Antibody Fv design against a Rhodospirillales winged helix-turn-helix transcriptional regulator

Target, the regulator or possibly one domain of it: MSTSKKIMSDILDETGGCVCLNLRGAARAVTQFYDGILKPSGLKVTQFSVLAAVATEGLASMTTISKTLVMDRTTLTRNLKPLFDRGLVKEGKNGADRRQRQISLTREGQAALSKALPLWEEAQKQFLSGIGYARWQGMLRLLNETIKLSN

Starting Fv: VH: EVQLVESGPALVKPTQTLTLTCSFSGFSLSTQLVIVSWIRQPPGKALEWLALINVNGDDKYITYSSSLKTRLTISKDTSKSQVVLTMTNMDPVDTATYYCARERLDPPQFLLLLGLWGRGTLVTVSS VL: QPVLTQPPSASGTPGQRVTISCSGSSSNFGDYFVSWYQQVPGTAPKLLIYGNFFQPSGVPDRFSGSKSATSASLAISGLQSEDEADYYCAATSGSDPRVWVFGGGTKLTVL

The site was mostly helical. In the starting design, CDR-H3 lay against target residues S49, A52, A53, T56, T68 and W120, while CDR-H1 and CDR-H2 reached G58, L105 and Q110. VL covered Y133, L140, R141 and N144 and surrounded Q137 with hydrogen bonds.

Binder residues carry a VH or VL prefix, and unprefixed residues belong to the target. Numbering is sequential along each chain and follows no antibody scheme. All structures and binding outcomes were predicted by a computer model, and none was measured.

Given VH L29Y in CDR-H1 and VL F53Q in CDR-L2, the model expected essentially unaltered binding. VH position 29 only grazed Q110, whether as leucine or tyrosine. VL F53 had rested on L140 and R141, and the glutamine kept only R141. The ring's contact with L140 therefore seemed dispensable, although neither change was tested alone. The starting design remained the current lead.

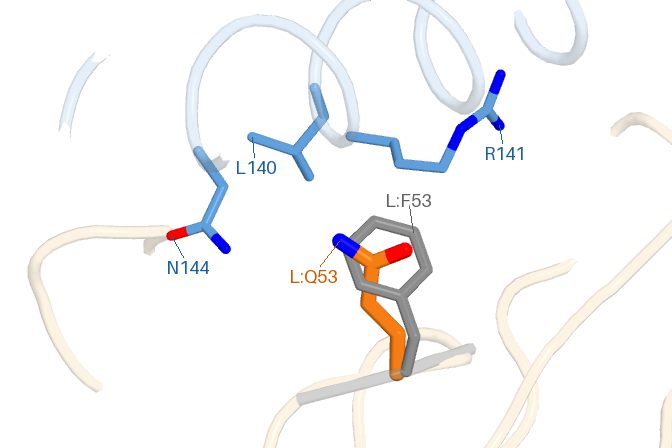
VL F53Q near target L140, R141 and N144, with the old side chain in gray, the new one in orange and target residues in blue. Here and below, any dashes link polar atoms that lie close in one sampled model; some don't hold up in repeat predictions, and the text doesn't count them.

Once VL D31L in CDR-L1 and VL R98K in CDR-L3 were in the sequence, predicted affinity was lower. The leucine kept the aspartate's packing on Y133 and added A134 and a backbone hydrogen bond to Q137. The lysine lost the arginine's marginal contact with E121. Elsewhere, VH F110 gained F48 and the VL G30 backbone bonded to Q137, but VH N56 left Q110. The added contacts did not translate into a benefit, and the loss could not be assigned to either change.

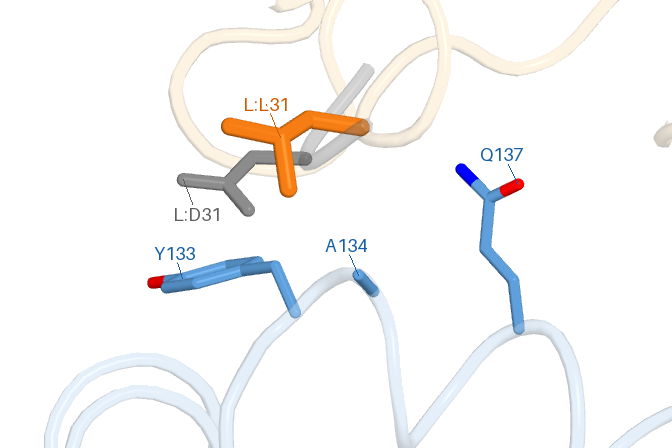
VL D31L beside target Y133, A134 and Q137.

The mutant bearing VL D31W was predicted to engage the target less tightly than the current lead. Tryptophan lay on Y133 as aspartate had, and VH Q109 picked up L140, so the contacts did not explain the decline. Both mutants with a hydrophobic residue here had fared worse, suggesting that a small polar or acidic side chain suited the position.

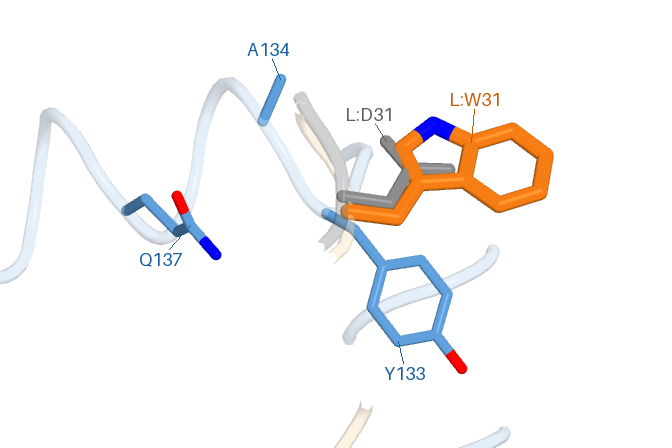
VL D31W beside target Y133, A134 and Q137.

With VH L105D in CDR-H3, the binder was expected to bind far less tightly. The leucine had packed against W120, and with aspartate the model could no longer place the binder reliably. A carboxylate is costly to strip of water, and this aromatic surface probably offered little in return.

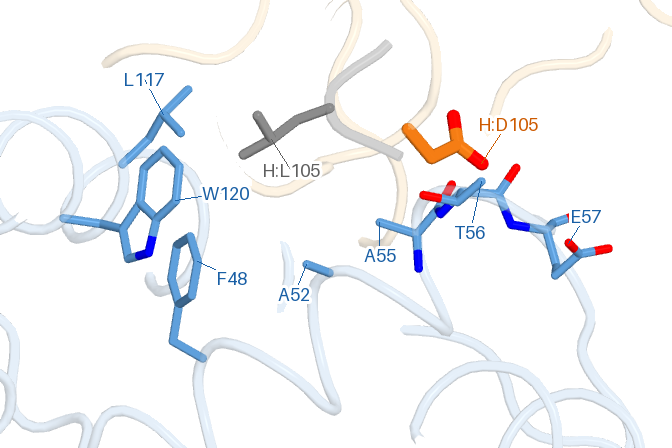
VH L105D laid onto the earlier design's pose, among target residues including F48, A52, L117 and W120.

After VH F110G in CDR-H3, modelled binding improved. The phenylalanine had touched S49, A52 and W120, whereas glycine only brushed W120 and Q124. Other residues gained: VH L105 reached F48, VH P107 exchanged T56 for A52, and the VL G30 backbone bonded to Q137. Removing the ring, or adding glycine's backbone freedom, may have let the loop settle better against the helices. This mutant became the current lead.

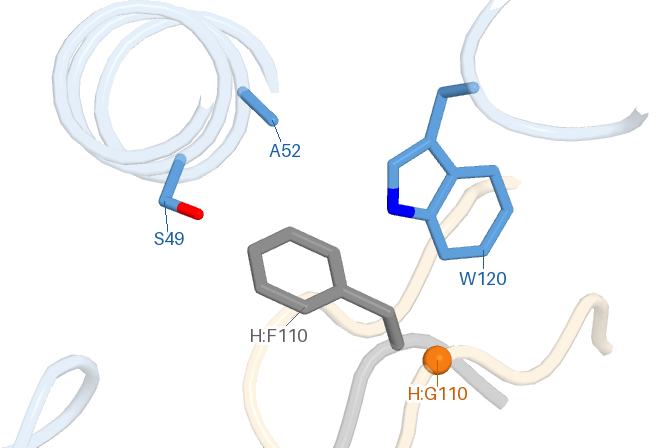
VH F110G with target S49, A52 and W120.

Given VH G110I, the next mutant was expected to fall short of the current lead in binding. Isoleucine made its own contacts with F48 and W120, but the gains at VH L105, VH P107 and VL G30 were all undone. Like phenylalanine, it appeared to take up room that its neighbours used better, and glycine was kept.

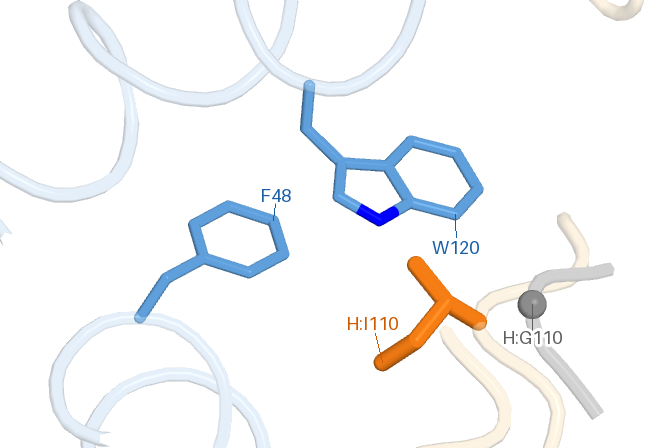
VH G110I with target F48 and W120.

Given VH N54Y in CDR-H2 and VH P107A in CDR-H3, the model expected greatly diminished binding. The asparagine had sat at the fringe of S114 and L117, and the proline had fitted against A52 and A53. The mutant gave no trustworthy pose in which to examine new contacts. Tyrosine might have crowded the helix, or alanine might have loosened a loop stiffened by proline, but the two effects were not separated.

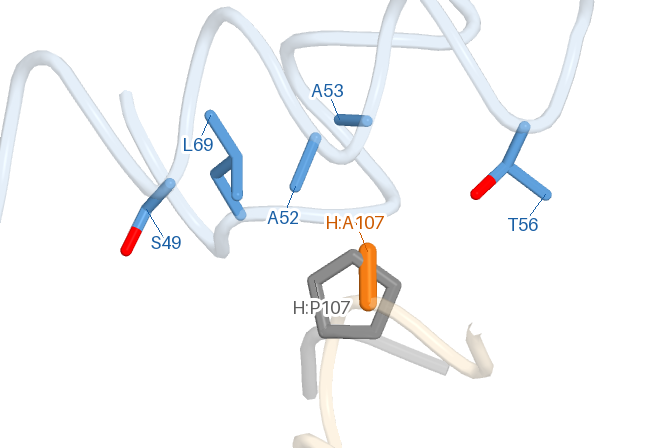
VH P107A with target S49, A52, A53, T56 and L69.

Once VH N56R was in CDR-H2, computed affinity was much lower. The asparagine had both packed against Q110 and hydrogen-bonded to it, while arginine found no stable partner. The effect extended to the other chain, where VL G30 and VL D31 lost backbone bonds to Q137 and VL F33 left W136. A long, charged side chain apparently could not replace the short amide, and may have shifted the whole Fv.

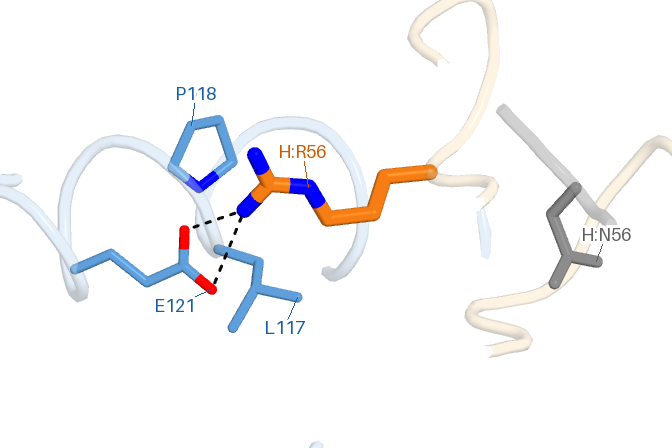
VH N56R, with the old binder laid onto the new pose, near target L117, P118 and E121.

The binder bearing VH Y61F in CDR-H2 was modelled as engaging the target less tightly than the current lead. The tyrosine had lain across L117, P118 and E121 and hydrogen-bonded to E121. Phenylalanine, which lacks only the hydroxyl, held no lasting contact. VH L33 also came off L113, VH N56 lost its packing on Q110, and VH L105 left F48. The hydroxyl probably anchored the ring and helped seat VH.

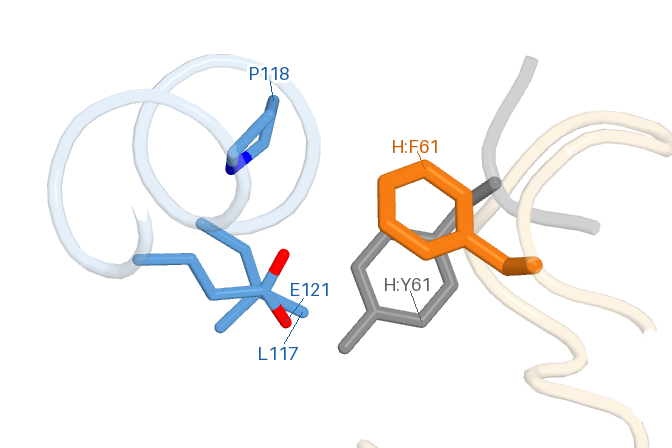
VH Y61F with target L117, P118 and E121.

With VL F33K in CDR-L1, the Fv was expected to bind less tightly. The ring had packed against W136 and Q137, and the lysine lay on Y133 instead. The backbone bonds from VL G30 and VL D31 to Q137 disappeared, as did the contact of VH P107 with A53. A flexible, charged chain seemed a poor substitute for a flat ring in holding CDR-L1 over Q137.

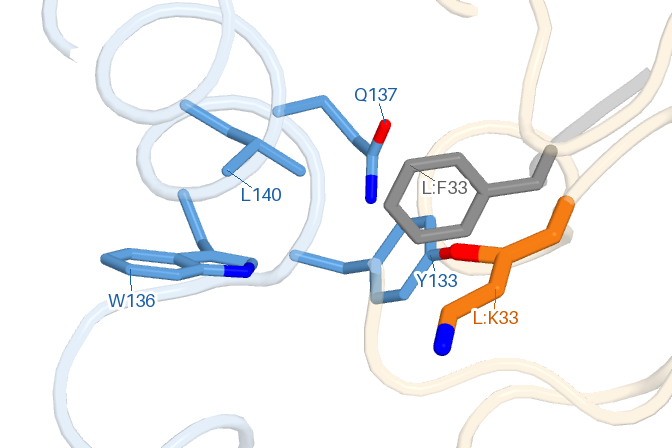
VL F33K with target Y133, W136, Q137 and L140.

After VH P108L in CDR-H3 and VL S95P in CDR-L3, predicted binding improved. VH position 108 moved from T68 to V70, a natural hydrophobic partner for leucine, and the adjacent VH Q109 gained a hydrogen bond to N144. The new VL proline met Y133 as serine had, perhaps offering a better nonpolar face and a stiffer loop. Neither change was isolated, and both were carried into the new current lead.

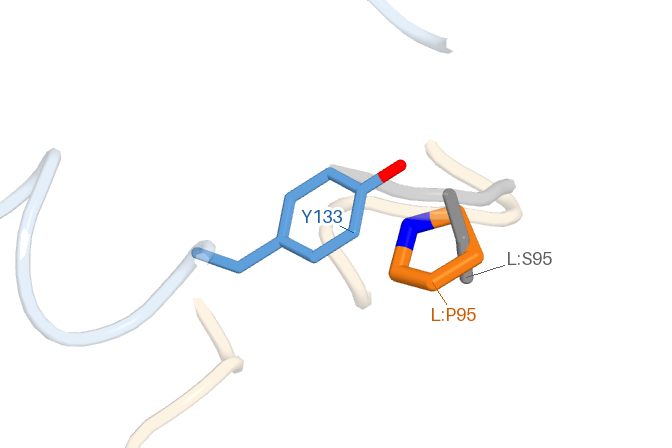
VL S95P beside target Y133.

Given VH L105F, the mutant was expected to roughly equal the current lead in binding. Phenylalanine preserved the leucine's packing on F48 and W120 and its backbone bond to T56, and also reached A52 and L117. New hydrogen bonds joined the VH Q32 backbone to Q110 and VH N54 to S114. The pocket seemed to accept a larger hydrophobe, but the extra contacts brought no clear gain, so leucine stayed.

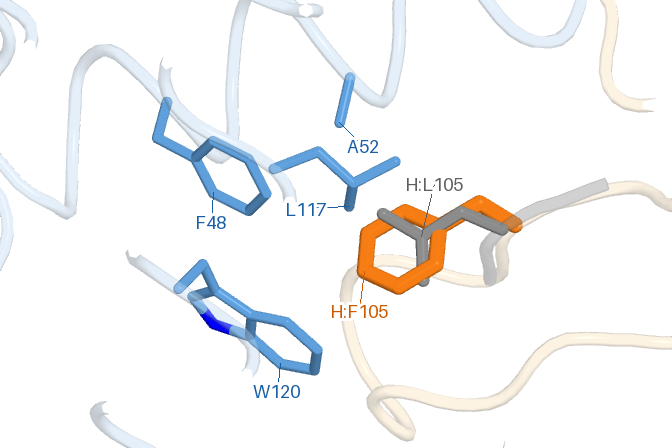
VH L105F among target F48, A52, L117 and W120.

Given VH S30N in CDR-H1 and VH L105A, the model expected sharply diminished binding. The serine's contact with R107 gave way to a glancing one between asparagine and Q110. Alanine lost F48, W120 and the backbone bond, and scarcely reached T56. VH N56 also let go of Q110, and VH Y61 of L117. An underfilled pocket would fit the earlier results at VH position 105, although VH S30N could have contributed.

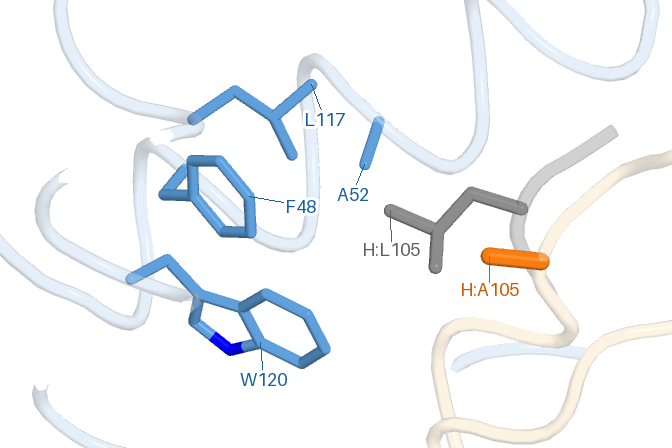
VH L105A among target F48, A52, L117 and W120.

Once VH L108I in CDR-H3 and VL G94W in CDR-L3 were in the sequence, predicted affinity was far lower. Isoleucine sat on T68 and L69 in place of V70. Where glycine had hardly touched Y133, tryptophan pressed on W120 and E121. VH Q109 gained L140 and VL P95 gained K125, but the hydrogen bonds from VH N56 to Q110 and VH Q109 to N144 broke, and VL F33 left W136. The bulky indole may have displaced a better arrangement, though its share could not be separated from the isoleucine's.

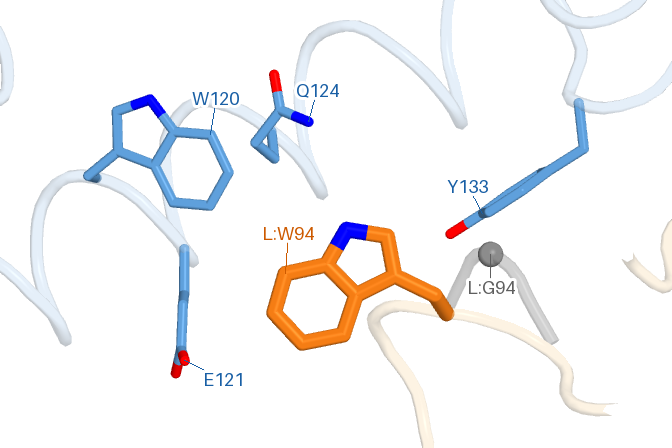
VL G94W with target W120, E121, Q124 and Y133.

The binder bearing VL F33I was predicted to hold the target less tightly than the current lead. Phenylalanine had spanned W136, Q137 and L140, whereas isoleucine only skimmed Q137. Together with the lysine result, this suggested that the position needed the reach and flat face of a ring, and that hydrophobicity alone was insufficient.

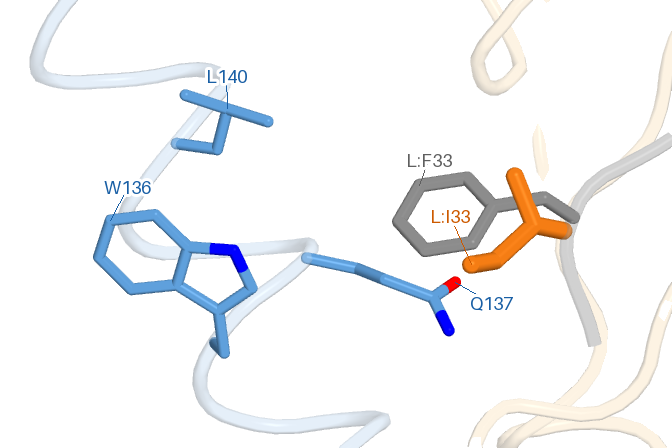
VL F33I with target W136, Q137 and L140.

With VL R98K, this time alone, the Fv was expected to bind much less tightly. In the current lead the arginine formed a salt bridge with E121, which lysine hardly reached. VH L105 lost F48 and W120, and VH Q109 lost its bond to N144, although VL F53 gained L140 and N144. Since the charge was conserved, arginine's greater length and broad guanidinium group were probably what mattered.

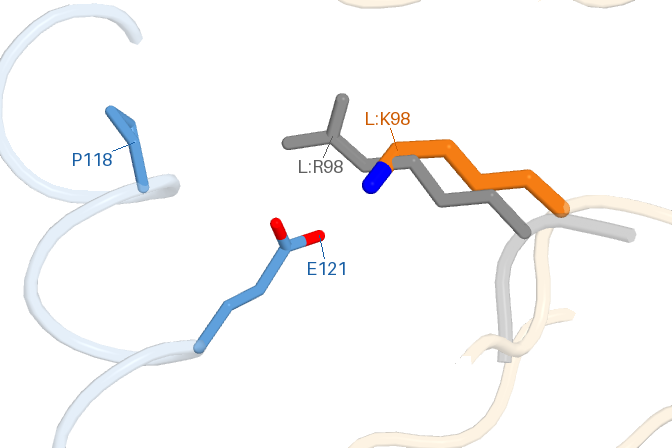
VL R98K near target P118 and E121.

The best design overall carried VH P108L, VH F110G and VL S95P. It was predicted to bind far better than the starting Fv, and its interface was modelled with moderate confidence.

Final Fv: VH: EVQLVESGPALVKPTQTLTLTCSFSGFSLSTQLVIVSWIRQPPGKALEWLALINVNGDDKYITYSSSLKTRLTISKDTSKSQVVLTMTNMDPVDTATYYCARERLDPLQGLLLLGLWGRGTLVTVSS VL: QPVLTQPPSASGTPGQRVTISCSGSSSNFGDYFVSWYQQVPGTAPKLLIYGNFFQPSGVPDRFSGSKSATSASLAISGLQSEDEADYYCAATSGPDPRVWVFGGGTKLTVL

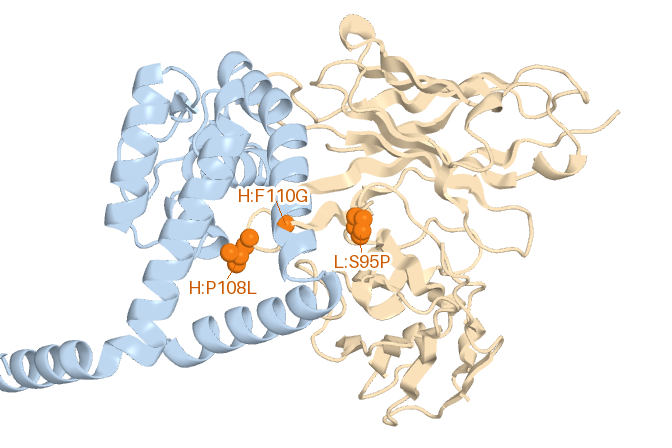
The whole final complex, with the target in pale blue, the binder in pale orange and side chains that differ from the start as orange spheres.

Against this target, the predictions favored a sizeable hydrophobe, leucine or phenylalanine, at VH position 105 against F48 and W120, and an aromatic ring at VL position 33 across W136, Q137 and L140. Around these they favored closely matched polar partners: the VH N56 amide for Q110, the VH Y61 hydroxyl and VL R98 guanidinium for E121, and VL hydrogen bonds to Q137. Glycine was preferred at VH position 110. VH P107, VH L108 and VL P95 had support only from paired changes.

The predictions argued against aspartate and probably alanine at VH position 105, bulk at VH position 110, hydrophobes at VL position 31 and, less certainly, large rings at VH position 54 or VL position 94. Even conservative replacements of the two E121 partners were costly, and added contacts were a poor guide when they came at the expense of existing ones.